Mutational analysis of a minibinder against a restriction-modification specificity protein

The target is the type I restriction modification DNA specificity domain-containing protein from Desulfitobacterium hafniense.

Target sequence: MFPQAGNDVPKVRFAGFTEPWASRKLGEVAEIVRGASPRPIQDPKWFDEKSNVGWLRISDVSVQDGRVHYLEQHISKAGQKKTRVLTQPHLLLSIAASVGKPVINYVNTGVHDGFLIFQNPNFEIEFMFQWLKMFEEQWLKYGQPGSQINLNSDIVKNQDISIPTKEEQKHIGNLFLNLDNQVFVRQQKLDQLNQLKRSYLQRMFL

Starting binder sequence: MNFKESSMLGLLLLAYGVMGFIAEQIKDKKLKKEFMKLYKKAADLIKNEDMNDKEVRREMLSLLIEMNEIYEESKKQ

Folding the sequences together gives this model.
Amino acid sequence: MFPQAGNDVPKVRFAGFTEPWASRKLGEVAEIVRGASPRPIQDPKWFDEKSNVGWLRISDVSVQDGRVHYLEQHISKAGQKKTRVLTQPHLLLSIAASVGKPVINYVNTGVHDGFLIFQNPNFEIEFMFQWLKMFEEQWLKYGQPGSQINLNSDIVKNQDISIPTKEEQKHIGNLFLNLDNQVFVRQQKLDQLNQLKRSYLQRMFL
Amino acid sequence: MNFKESSMLGLLLLAYGVMGFIAEQIKDKKLKKEFMKLYKKAADLIKNEDMNDKEVRREMLSLLIEMNEIYEESKKQ
């Protein structure tokens, strides 16, 4: 409910804002499973550019900052039988190469064994994506000094999280999704202005 | 302050800053006026209250969510 003319702060308060956030383990709010790879992965029969199922790679995650709308490589029908295929958006987490990067897939996705999949979530995906982004650098505590981070499903399942009600999660998720969109739009405008400046400078000095 | 609390404060202040840009996108004059009342109250919290206080941060989050809901409503019109 929005505020009326002459009234103070809006009268609507979202349910759950007064409740303490609950302590949970990540394994209590989703079924966390590892992806799978066809073997040997180098065999070209696993891939088919005409397939409607993409093959998730960490480079796709990095260039899209975790919100995957496009996958360059595609997995064949034969490969799909040897991996975990997602046909709905899911929350994922990288555990190899660039460790601890959260992902939401917005396209049909084959998920290799370098990722974990949060199945049947009892949380809002947009909320948990932001939590995992916030937490990304904290996975370093599971590495030994001078060694690679050794992240696996058992570590992730046992990670503590403080989590609000599902209703509060939805509102927080929407807030930060809109924040991400505003940042993205501003970055695109900045890139466009820099391109225009470069073009103008080239013409000025010709 | 622990890691989570420090990160929350930073995110709340970033979200508050972005709300200034969002205000410019609201075309409906009535909704913009309501939005700006909340924006001013959020600014007053930052200026007049201790943002290290968990209850103050919870109030800020609530204000930001309410502003975001006005923004979502403005996009329907």

All structures and binding outcomes described here come from computation, not from experiment.

The first candidate changes F to L at position 3, in the binder's N-terminal loop, where the phenylalanine rests against target M134 and Q138. Predicted affinity is essentially unchanged, and the starting design remains the reference. The leucine only grazes Q138, which suggests that the aromatic ring contributes little here.

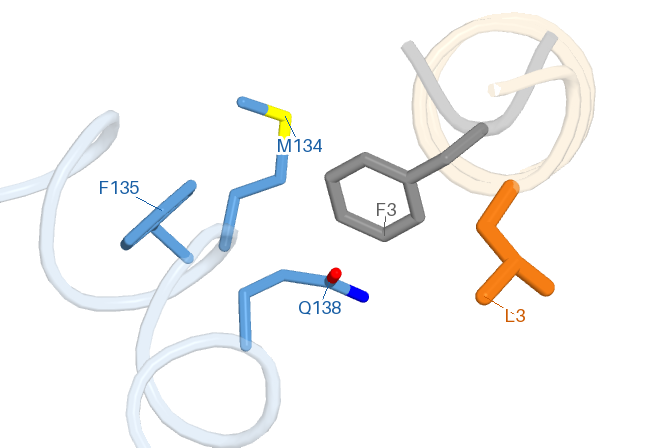
F to L at position 3, with the old side chain in gray, the new one in orange and target M134, F135 and Q138 in blue. Only one of the repeated predictions is pictured each time, with dashes for its possible hydrogen bonds; some don't hold up in repeat predictions, and the text doesn't count them.

In binder helix 3, S to N at position 62 replaces a serine that only brushes target F17. The mutation is predicted to strengthen binding, and this candidate becomes the reference. The asparagine lies against target F14 and G16 and hydrogen-bonds to the F17 backbone. Its longer side chain probably bridges a gap to this target loop that serine cannot span.

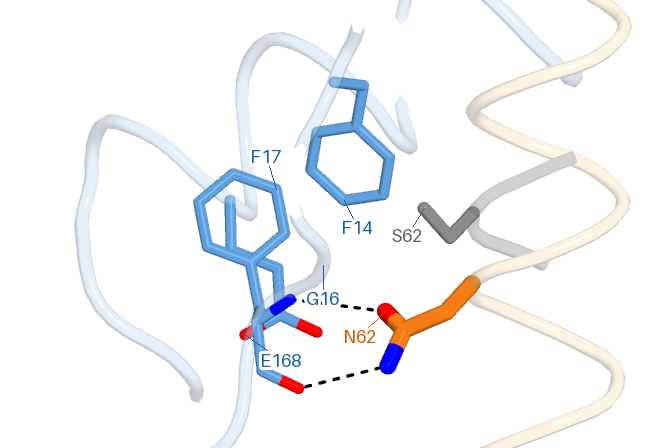
S to N at position 62, beside target F14, G16, F17 and E168.

The next mutation is L to Q at position 14 in helix 1. This leucine touches target L179 in the starting design but has no persistent partner in the reference. Predicted affinity is much higher, and the mutation is carried forward. The glutamine also lacks a stable target contact, although binder F3 now meets target M134 and F135. The local contacts do not explain so large a gain.

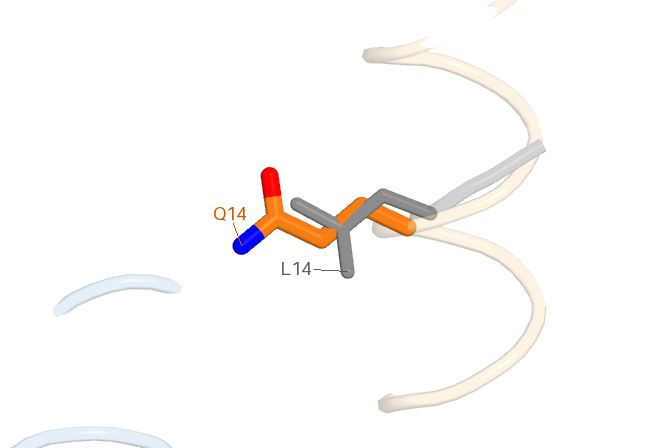
L to Q at position 14, with no target residue near enough to be drawn.

N to I at position 68 alters a helix 3 residue that sits against target L175 and hydrogen-bonds to N178. The candidate scores far below the reference and is dropped. It cannot be placed reliably on the target, so its contacts are unknown. Isoleucine has no polar group to offer N178, which may account for the loss.

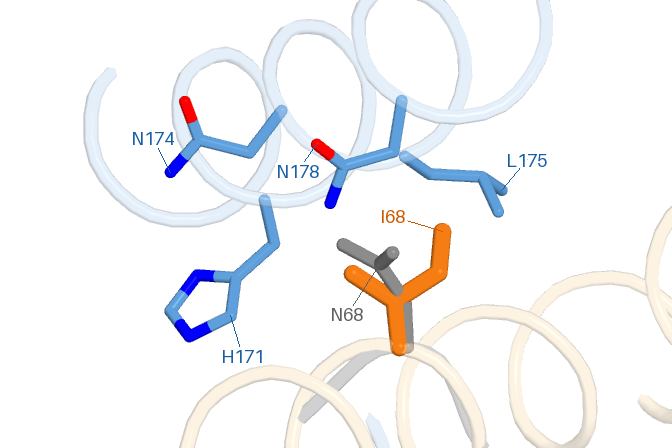
N to I at position 68, overlaid on the reference pose near target H171, N174, L175 and N178.

One helical turn further on, E to P at position 72 replaces another hydrogen-bond partner of target N178. This is expected to reduce affinity sharply and is not kept. The proline makes no lasting target contact, and binder E34 and I70 both lose touch with target R13. Proline lacks the backbone NH used in helical hydrogen bonding, so distortion of helix 3 may compound the lost side-chain bond.

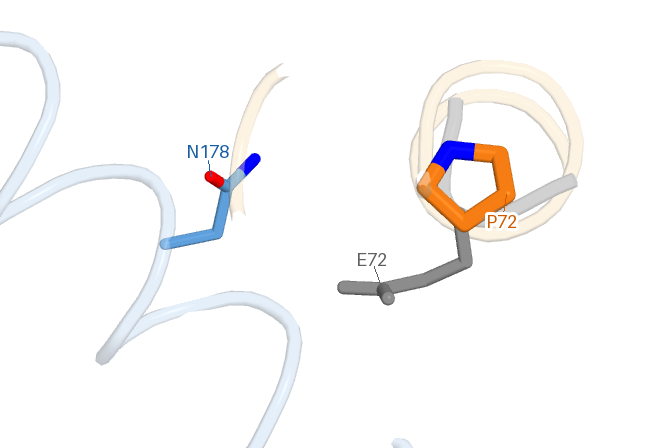
E to P at position 72, shown with target N178.

E to I at position 66 changes a helix 3 glutamate that leans on target F14. The candidate scores level with the reference, which is retained. The isoleucine reaches target A15 as well as F14, but the binder's contacts with target R13 and F135 lapse, possibly offsetting the added packing.

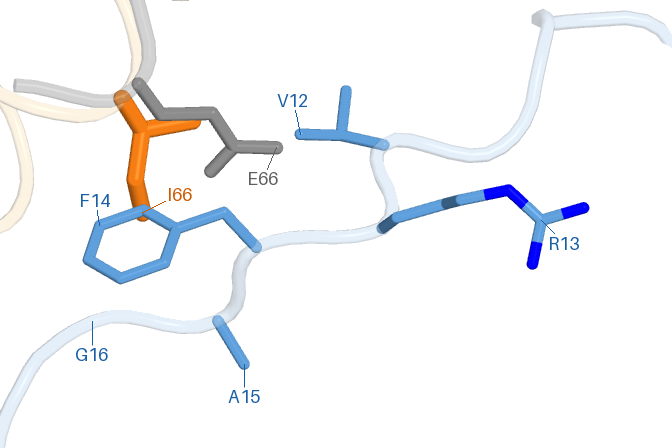
E to I at position 66, alongside target residues V12 to G16.

In helix 1, L to R at position 11 puts a charge where leucine contacts target M134 and F176. The mutation is predicted to be advantageous and enters the reference. The arginine keeps both contacts, adding a hydrogen bond to target Q130 and a salt bridge to D180. Its aliphatic stem apparently stands in for leucine while its charged tip reaches the polar rim of this hydrophobic patch.

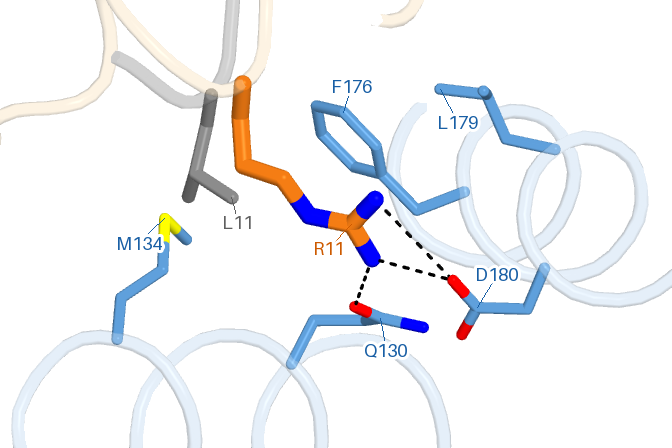
L to R at position 11, among target Q130, M134, F176, L179 and D180.

A combined candidate carries V to T at position 18, F to Y at position 21, I to N at position 22 and N to Y at position 62. In helix 1 of the reference, V18 touches target L179 and Q182, F21 touches target R186, and I22 touches target Q182. Binder N62 engages target G16 and the F17 backbone. Together the mutations are predicted to weaken binding, and none is adopted. The helix 1 positions keep their partners, with binder N22 now hydrogen-bonding to Q182, while binder Y62 retains the F17 bond and adds one to target E168. However, the binder shifts, and its Q25 and R58 lose their hydrogen bonds to Q182 and F17, respectively. Either the bulky tyrosine at 62 or the more polar helix 1 could be responsible.

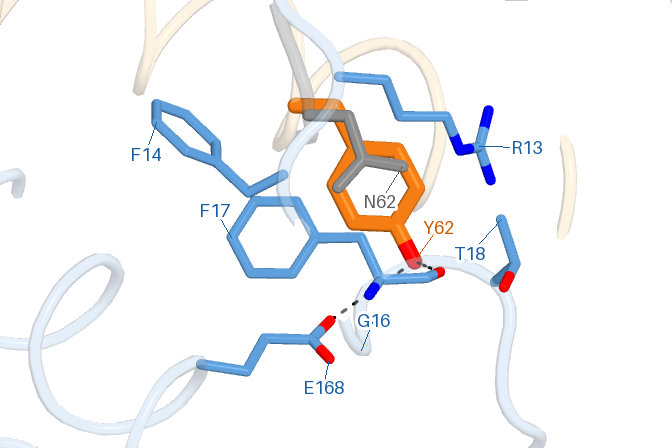
N to Y at position 62, near target F14, G16, F17, T18 and E168.

E to Q at position 66 removes the charge from the glutamate beside target F14. Predicted affinity holds steady, so the reference stands. Like isoleucine, glutamine touches target F14 and A15, suggesting that this position accepts charged, polar and nonpolar side chains alike.

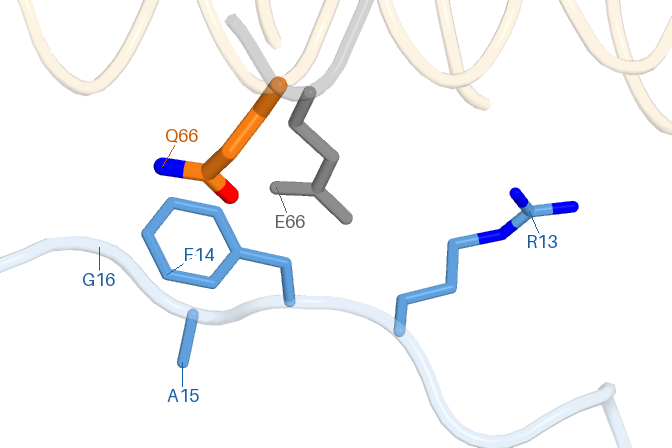
E to Q at position 66, with target R13, F14, A15 and G16.

Another candidate combines F to V at position 3, E to D at position 5, M to F at position 8 and E to Q at position 66. In the reference, binder F3 and E5 have no consistent target partner, M8 in helix 1 touches target M134, and E66 touches target F14. The set is expected to enhance affinity and becomes the reference. Binder V3 nestles against target W131, M134 and F135, and the backbones of binder N2 and K4 hydrogen-bond to target Q138. Binder D5 stays unengaged, F8 only skims M134, and Q66 remains on F14. A better-seated N-terminal loop is a plausible cause, although no single mutation can be credited.

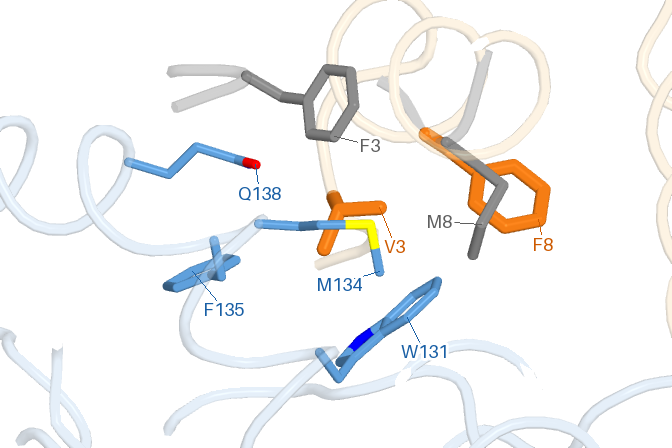
F to V at position 3 and M to F at position 8, with the old binder overlaid on the new pose near target W131, M134, F135 and Q138.

The next set comprises F to H at position 21, E to H at position 34, R to K at position 58 and I to L at position 65. Binder F21 rests on target R186, and E34 in helix 2 forms a salt bridge with target R13. In helix 3, R58 bonds to the backbone of target F17 and E19, touches T18 and pairs with E168, while binder I65 contacts target F14, F17 and H171. The combination is predicted to be tolerated without gain, leaving the reference in place. Binder H21 keeps its partner, H34 disengages, and K58 retains only the salt bridge. Binder L65 extends its packing to target I172 and L175, which may balance the lost polar contacts.

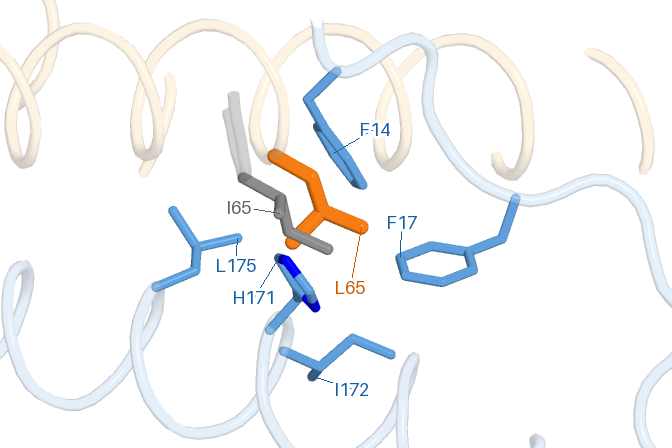
I to L at position 65, among target F14, F17, H171, I172 and L175.

E to R at position 69 reverses the charge of a helix 3 residue that touches and hydrogen-bonds to target H171. The candidate scores about the same as the reference and is not carried forward. The arginine still lies against H171 without the hydrogen bond, so that bond appears dispensable.

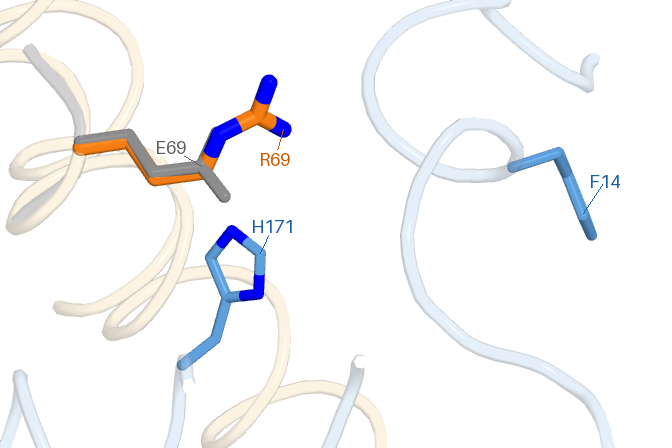
E to R at position 69, beside target F14 and H171.

V to I at position 18 enlarges the helix 1 side chain facing target L179 and Q182. No clear change in affinity is predicted, and valine stays. The isoleucine has the same partners, so its extra carbon seems to fit without adding useful packing.

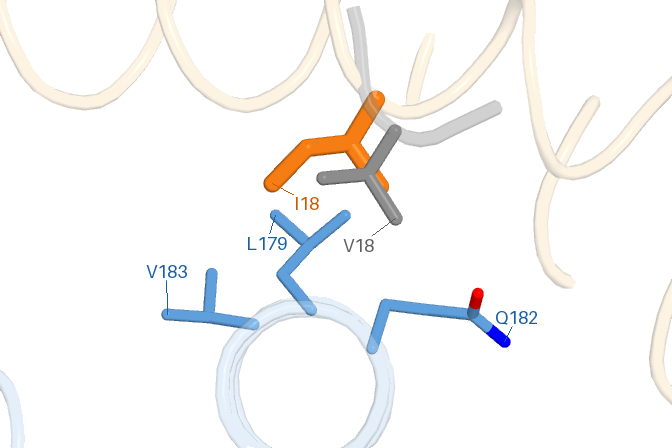
V to I at position 18, facing target L179, Q182 and V183.

In the N-terminal loop, N to M at position 2 changes a residue whose backbone hydrogen-bonds to target Q138. Predicted binding is comparable, and the reference is unchanged. The backbone bond survives, as it needs no particular side chain, and the methionine's new contact with target S162 appears to add little.

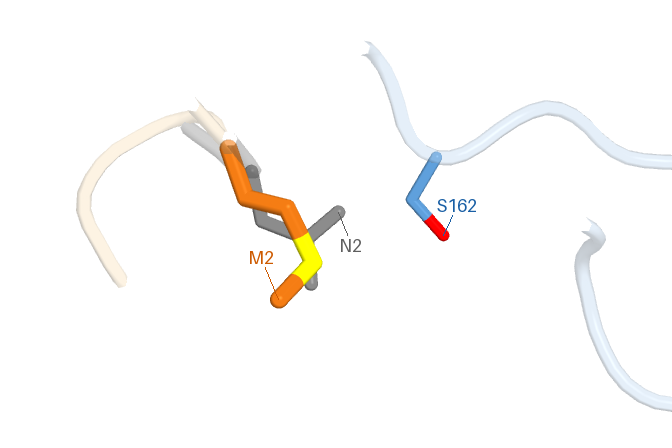
N to M at position 2, shown with target S162.

N to K at position 68 places a long, charged side chain where asparagine contacts target L175 and bonds to N178. The mutation is predicted to be highly damaging and is rejected. The lysine touches target N174 and L175 but forms no bond to N178, and binder Q25 loses its bond to target Q182. Since isoleucine also scores poorly, the site seems to favor a compact amide able to pair with N178.

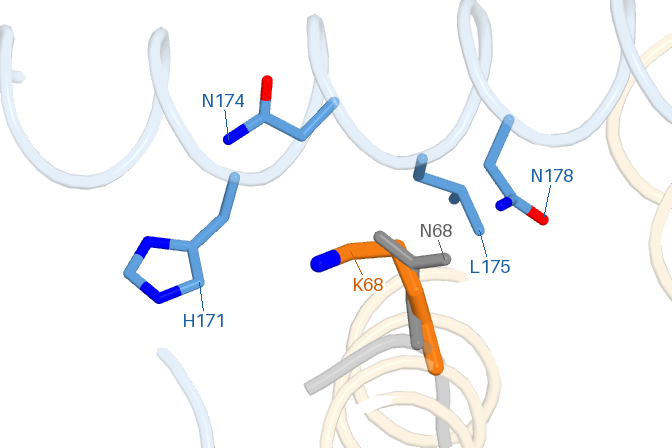
N to K at position 68, near target H171, N174, L175 and N178.

I to G at position 65 removes the helix 3 side chain lodged against target F14, F17 and H171. Predicted affinity is far lower, and isoleucine is retained. The glycine makes only glancing contact with target L175, and the binder's N-terminal backbone bonds to target Q138 disappear. An unfilled hydrophobic site is the likely cause, perhaps worsened by glycine's low helix propensity.

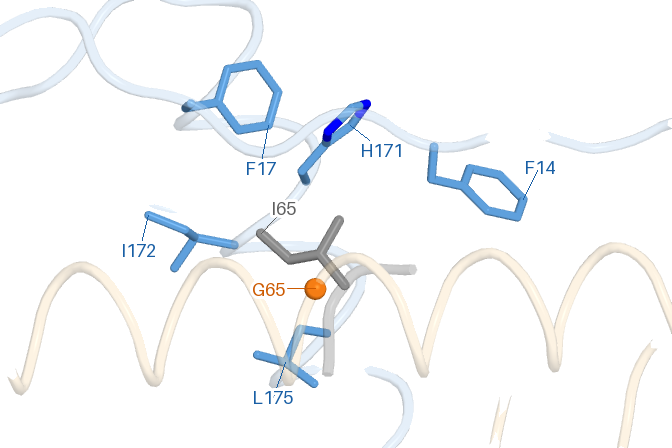
I to G at position 65, with target F14, F17, H171, I172 and L175.

The best design overall carries V3, D5, F8, R11, Q14, N62 and Q66. It scores far above the starting binder, and its interface is predicted with confidence.

Final binder sequence: MNVKDSSFLGRLLQAYGVMGFIAEQIKDKKLKKEFMKLYKKAADLIKNEDMNDKEVRREMLNLLIQMNEIYEESKKQ

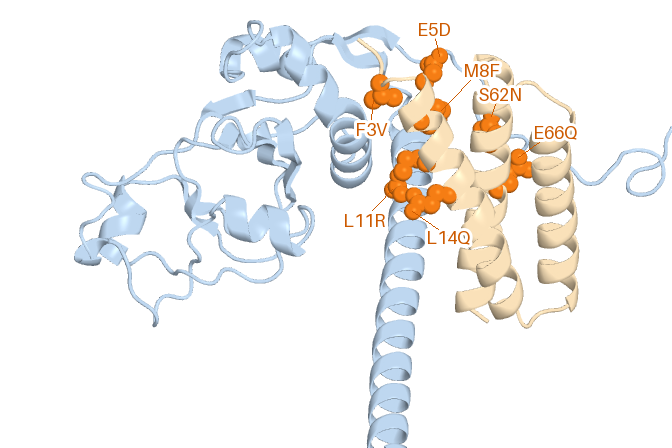
The final complex, with the target in pale blue, the binder in pale orange and side chains that differ from the start as orange spheres.

The predictions favor a binder that covers the target helix running from E168 to R186 and the neighboring loop around F14 and F17. On binder helix 3, they call for a bulky aliphatic residue at position 65, asparagine at 62 to reach the target F17 backbone, and asparagine at 68 to bond with target N178, which binder E72 also engages. Binder L61 and L64 cover target I172 and L175, although neither is varied.

On helix 1, arginine is favored at position 11, where it combines packing with a salt bridge to target D180. Glutamine is strongly preferred to leucine at 14 for reasons that remain unclear, though it touches target L179 in the final model. Valine or isoleucine suits position 18. Valine at 3, against target W131, M134 and F135, is supported only as part of a combination, while positions 2, 66 and 69 tolerate the substitutions tried.

The predictions argue against glycine at 65, isoleucine or lysine at 68 and proline at 72. They also disfavor combining more polar residues at 18, 21 and 22 with tyrosine at 62.